# A minibinder against the helical face of glucosyl-3-phosphoglycerate synthase

The binder covers a largely helical surface on glucosyl-3-phosphoglycerate synthase from Bacillota, where aromatic and aliphatic side chains lie among several arginines. All structures and effects described here are computed predictions, and none rests on a binding measurement.

Target sequence: MANEELVILIPAYNEGPRIGSVLDVVCSYKREKRIIVIDDGSNDDTAKCAQQYPVELLQHTQNRGKGAALQTAIDYVKHASYWLFLDADLINLRHEHMDALLEPLRIDPKIGMTIGMFQKGGKLSVDLAQRFFAILNGQRGLSGKFVETLPNLSWTRFGVEIFLSRVAQHQGVPIAMPILRGITHHTKESKLGFVPGFRYRLQMYRECIYALMNWQRFIPLPSNTEVCSNNKLEFEEKR

Starting binder: MVLTDFEIIAGMLLMMKEEVEDDDDEDAEEIVEEIDELIEEVEEGEEDDTSSSTSRKARRIAEKVIEFIDEYLDD

The binder has 75 residues, and every residue numbered above 100 belongs to the target. Binder helix 1 lays I8, M12, M15 and M16 across a hydrophobic patch that includes F132, I135, Y205 and I209, while helix 3 runs along L202, R206 and M213. Each step applies two mutations to the template, the best design so far, and is judged against it.

## The hydrophobic patch and the N-terminal loop

The first step, G11I/I69A, gives a poorer predicted binder. I11 rests against L128 and F132, where glycine only grazed F132, but A69 in helix 3 no longer reaches Y205 as isoleucine did. Either lost packing at 69 or added bulk at 11 could be responsible.

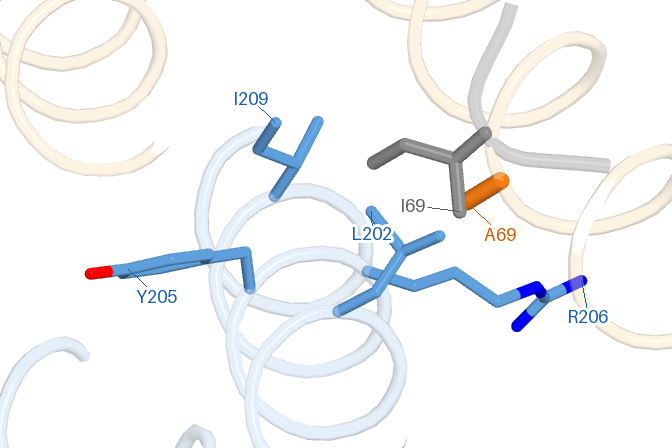
I69A beside target L202, Y205, R206 and I209, with the old side chain in gray, the new one in orange and target residues in blue. Here and below, any dashes link polar atoms that lie close in one sampled model; the text follows the consensus of the predictions, so the two can differ.

With L3V/M12K, predicted affinity falls sharply. K12 occupies the methionine's site among F132, Y205, C208 and I209, where burying a charge is probably costly. In the N-terminal loop, V3 also gives up leucine's contact with F132 and the backbone hydrogen bond to R166.

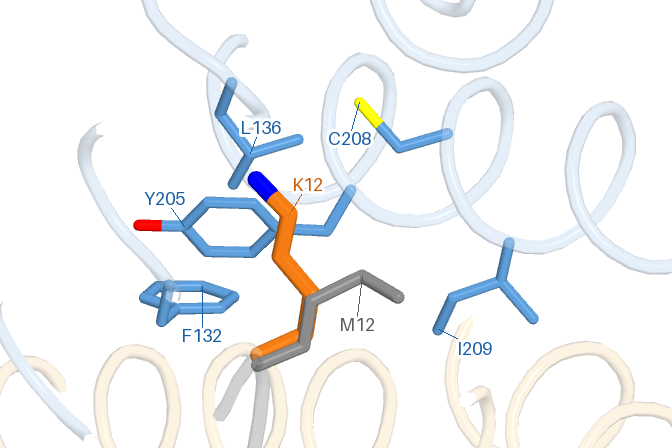
M12K among target F132, L136, Y205, C208 and I209.

L3Y/I66T leaves predicted affinity about level and is not kept. Y3 loses F132 but retains R131, I135 and the bond to R166, while T66 only brushes R206 and I209, against which isoleucine packed. The contact between position 3 and F132 thus seems dispensable, which points to lysine as the larger problem in the previous step.

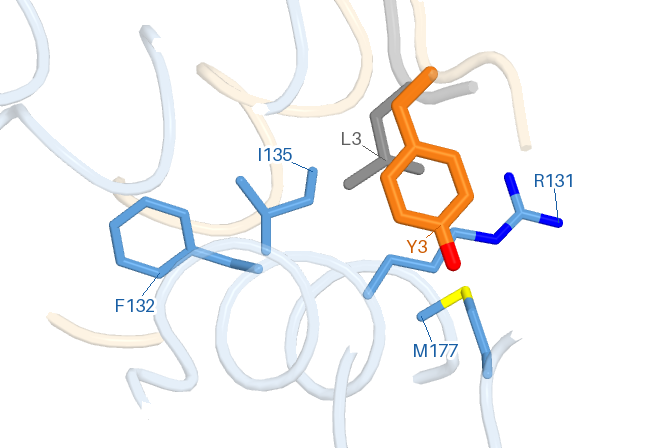
L3Y with target R131, F132, I135 and M177.

V2Y/L73K is a better predicted binder and becomes the template. Y2 keeps valine's contacts with R131 and Q169, extends onto A168 and I175, and hydrogen bonds to the V173 backbone, as suits a large ring bearing a hydroxyl. Near the C-terminus, K73 stays on L202 and exchanges R199 for R206. Elsewhere, M16 and D23 gain packing against F198. The benefit cannot be assigned to either mutation alone.

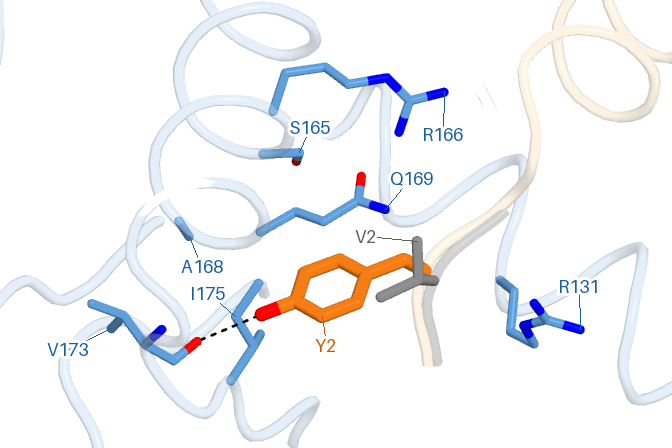
V2Y near target R131, A168, Q169, V173 and I175.

## The acidic loop, the central pocket and the rim

On the new template, D23E/R59K lowers predicted affinity. D23, in the acidic loop after helix 1, lies against F198 and hydrogen bonds to its backbone, whereas the longer glutamate finds no stable partner. In helix 3, K59 loses arginine's hydrogen bond to the M213 backbone and most of its packing there. A salt bridge from D25 to R199 also disappears, although both mutations conserve charge.

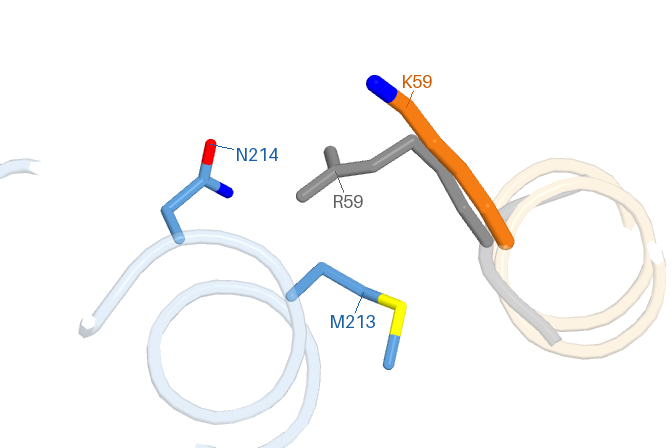
R59K next to target M213 and N214.

L3M/D25S is a much poorer predicted binder. M3 preserves the contacts of leucine, but S25 cannot replace the aspartate's salt bridge to R199 and has no lasting contact with the target. Removing this charge from the acidic loop is the likelier cause, though helix 1 also loses packing against F198, Y205 and C208.

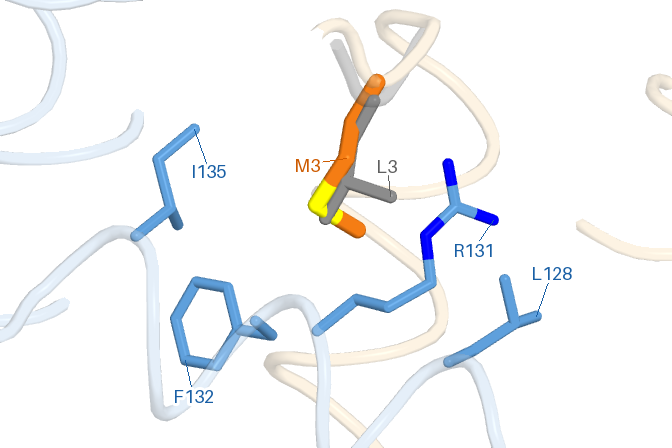
L3M with target L128, R131, F132 and I135.

After M12D/R59Y, predicted affinity falls steeply. The binder cannot be placed reliably on the target, so there are no new contacts to interpret. A plausible explanation is that a carboxylate, like lysine's amine, is ill suited to the nonpolar pocket that M12 fills. Replacing the arginine that bonds to M213 may add to the cost.

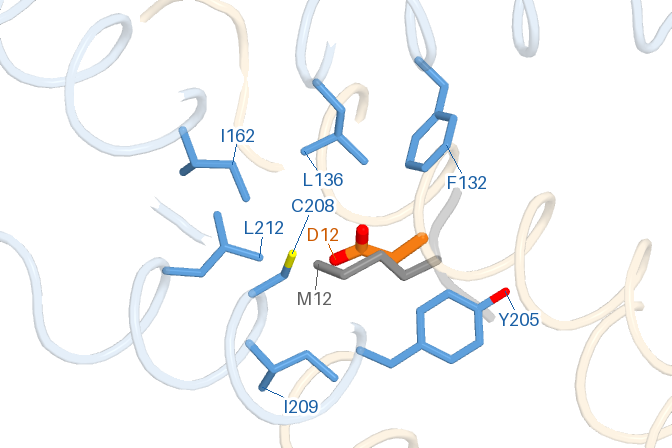
M12D with target F132, L136, I162, Y205, C208, I209 and L212.

M1E/D27L yields a poorer predicted binder. M1 lies against the hydrophobic I175 and M177, while the charged E1 only skims R131 and M177. L27 makes the opposite exchange, putting a nonpolar side chain where aspartate formed a salt bridge with R199. Each mutation appears to remove a chemical match.

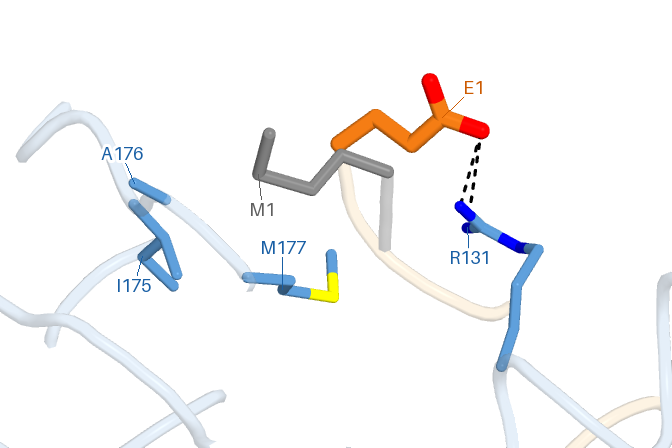
M1E near target R131, I175, A176 and M177.

For D25W/D70Q, the fall in predicted affinity is large. Both mutations remove a salt bridge, from D25 to R199 and from D70 to R206, and D27 loses its bridge to R199 as well. W25 settles against F198, but M16 parts from F198 and L202. The new aromatic contact apparently cannot make up for these losses.

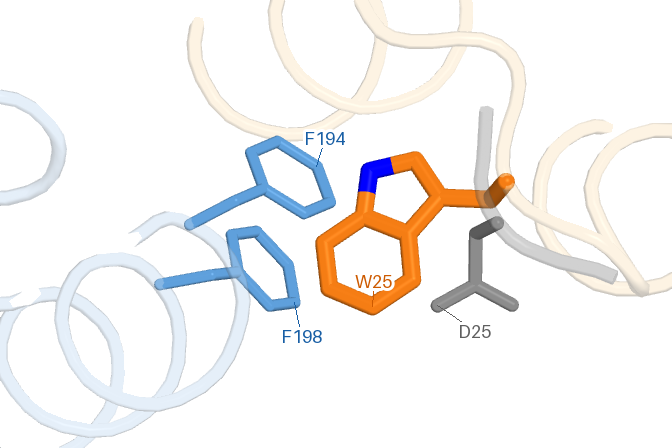
D25W beside target F194 and F198, with the old binder superimposed on the new pose.

E18A/R59K is a poorer predicted binder. E18 in helix 1 has only a glancing contact with K123, so alanine removes little from the interface. K59 still lies against M213 but again lacks the hydrogen bond to its backbone, and the bridge from D25 to R199 is again lost. The repetition suggests a preference for arginine at 59, although R59K is not tested alone.

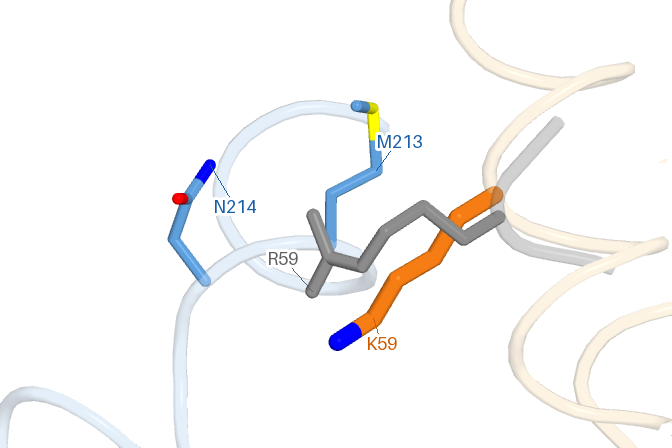
R59K alongside target M213 and N214.

With Y2W/A62S, predicted affinity falls. W2 still covers A168, Q169 and I175 and adds S165, but the hydrogen bonds to V173 and R131 are gone, so ring size alone may not suffice here. S62 keeps alanine's contact with M213 while placing a polar hydroxyl near that nonpolar side chain.

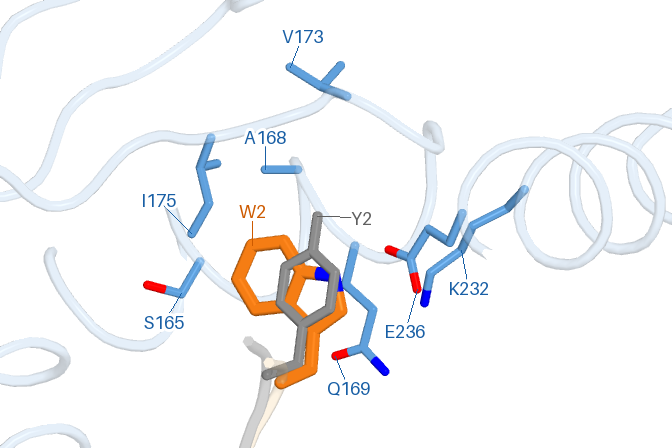
Y2W among target S165, A168, Q169, V173 and I175.

## The faces of helices 1 and 3

M12F/E19D raises predicted affinity, and both mutations join Y2 and K73 in the template. F12 keeps all of methionine's partners and also reaches L136 and I162, consistent with a rigid ring filling the pocket more completely. The shorter D19 loses F198 but retains the salt bridge to R201 and the hydrogen bond to Y205. The contacts point to F12, but its effect is not separated from that of D19.

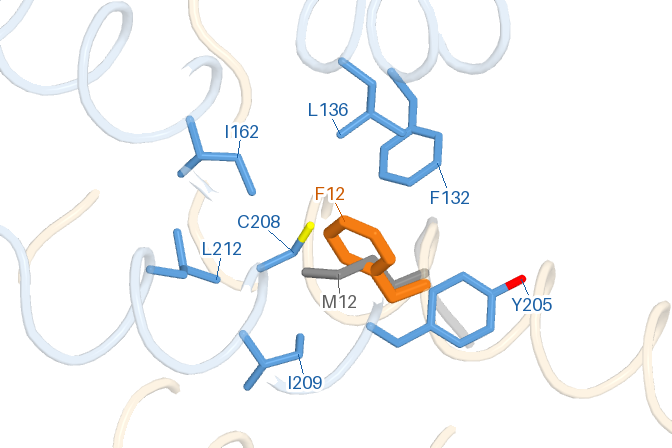
M12F among target F132, L136, I162, Y205, C208, I209 and L212.

Against this template, E7Q/V20I is a poorer predicted binder. Q7 rests on L128, which glutamate hardly reached, and I20 meets F198 as valine did, so these local contacts do not explain the result. The cost may be indirect, since M16 and D23 lose their packing against F198.

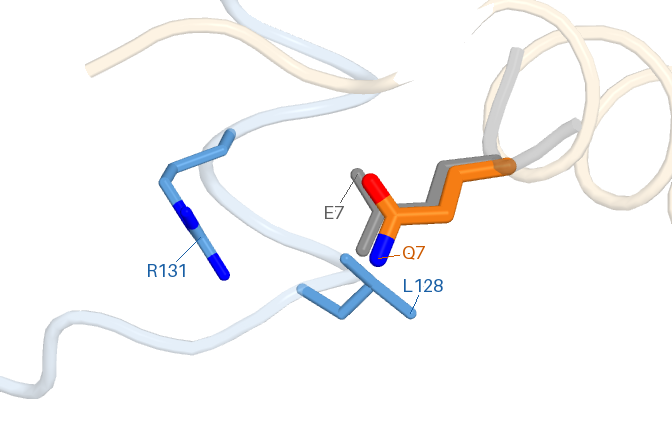
E7Q beside target L128 and R131.

E7A/I66V makes no appreciable difference to predicted affinity, and the template stays. A7 gives up only marginal contacts with L128 and R131, while V66 preserves isoleucine's packing against R206 and I209. Together with the earlier threonine, this suggests that position 66 tolerates smaller branched side chains.

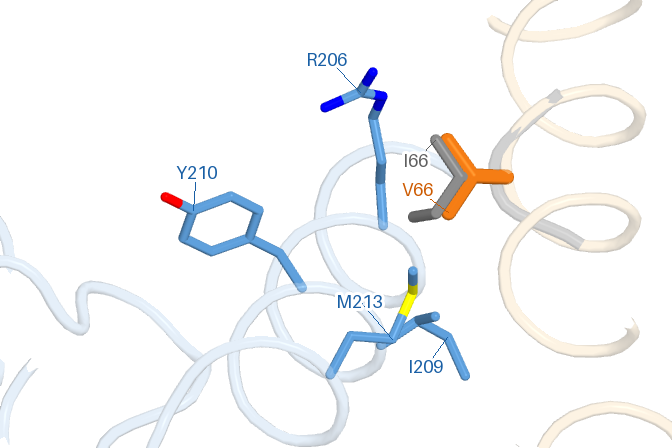
I66V with target R206, I209, Y210 and M213.

A62W/I69L produces a far poorer predicted binder. L69 has the same partners as isoleucine, while W62 extends from M213 onto L212. At the same time, D5 and I9 lose L212, and F12 loses I209. The bulky indole probably competes with helix 1 for this part of the surface.

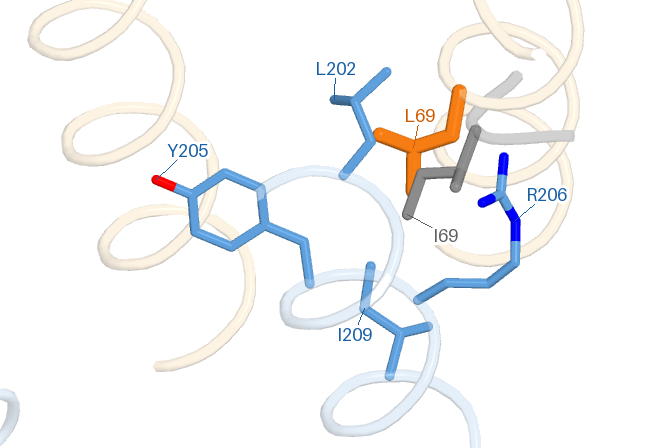
I69L against target L202, Y205, R206 and I209.

With D5E/G11W, predicted affinity drops markedly. Despite its unchanged charge, E5 loses the aspartate's salt bridge to R166 and most of its contact with L212. W11 spreads over L128, A129 and F132, yet L3 loses its bond to R166 and I9 leaves L212. As with isoleucine at 11, added bulk may keep helix 1 from seating closely.

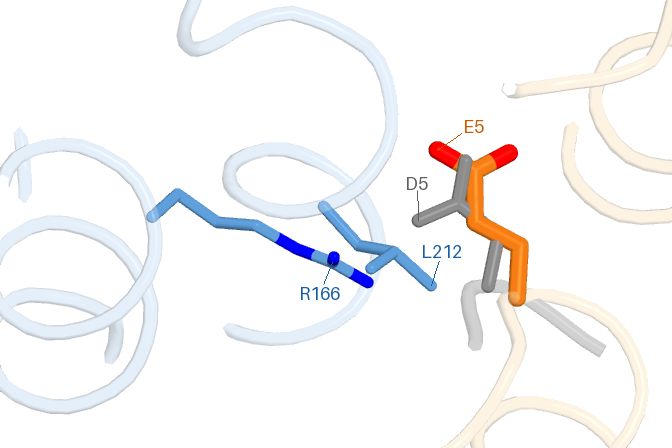
D5E near target R166 and L212.

F12N/M15A is a poorer predicted binder. The small, polar N12 retains F132, Y205 and I209 but no longer reaches L136, I162 or C208. A15 keeps only F133, losing methionine's contacts with F132 and Y205. Both changes thin the hydrophobic center of the interface, which likely accounts for the decline.

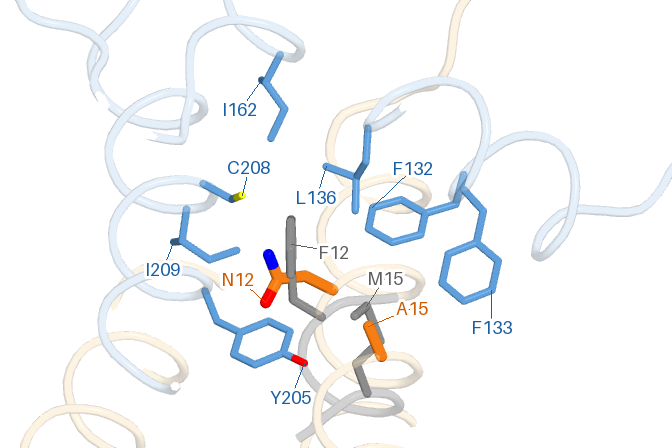
F12N/M15A with target F132, F133, L136, I162, Y205, C208 and I209.

## The whole interface

The best design carries V2Y/M12F/E19D/L73K. It is a far better predicted binder than the starting design, and its interface is modelled with confidence.

Final binder: MYLTDFEIIAGFLLMMKEDVEDDDDEDAEEIVEEIDELIEEVEEGEEDDTSSSTSRKARRIAEKVIEFIDEYKDD

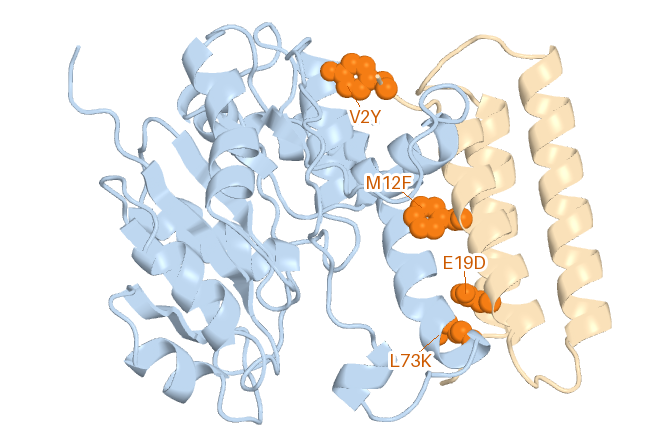
The final complex, with the target in pale blue, the binder in pale orange and side chains that differ from the start as orange spheres.

The predictions favor a hydrophobic center on helix 1: phenylalanine at 12 in the pocket lined by F132, L136, I162, Y205, C208 and I209, supported by M15, M16 and, from helix 3, I69. Around it they favor acidic side chains facing the target's arginines, with D5 at R166, D19 at R201, D25 and D27 at R199, and D70 at R206. At the rim, the preferred residues are Y2, D23 and R59, each able to hydrogen bond to the target backbone, although in the final model Y2 shows only its packing against Q169.

Positions 7 and 66 appear to accept smaller side chains, and position 3 accepts tyrosine as well as leucine. The predictions disfavor charged or small polar residues at 12, bulk at 11 and 62, and removal of the acidic loop's charges. Even swaps that conserve charge at 5, 23 and 59 accompany lower predicted affinity, which suggests that side-chain geometry matters there too. Because every step pairs two mutations, these preferences for single positions remain inferences.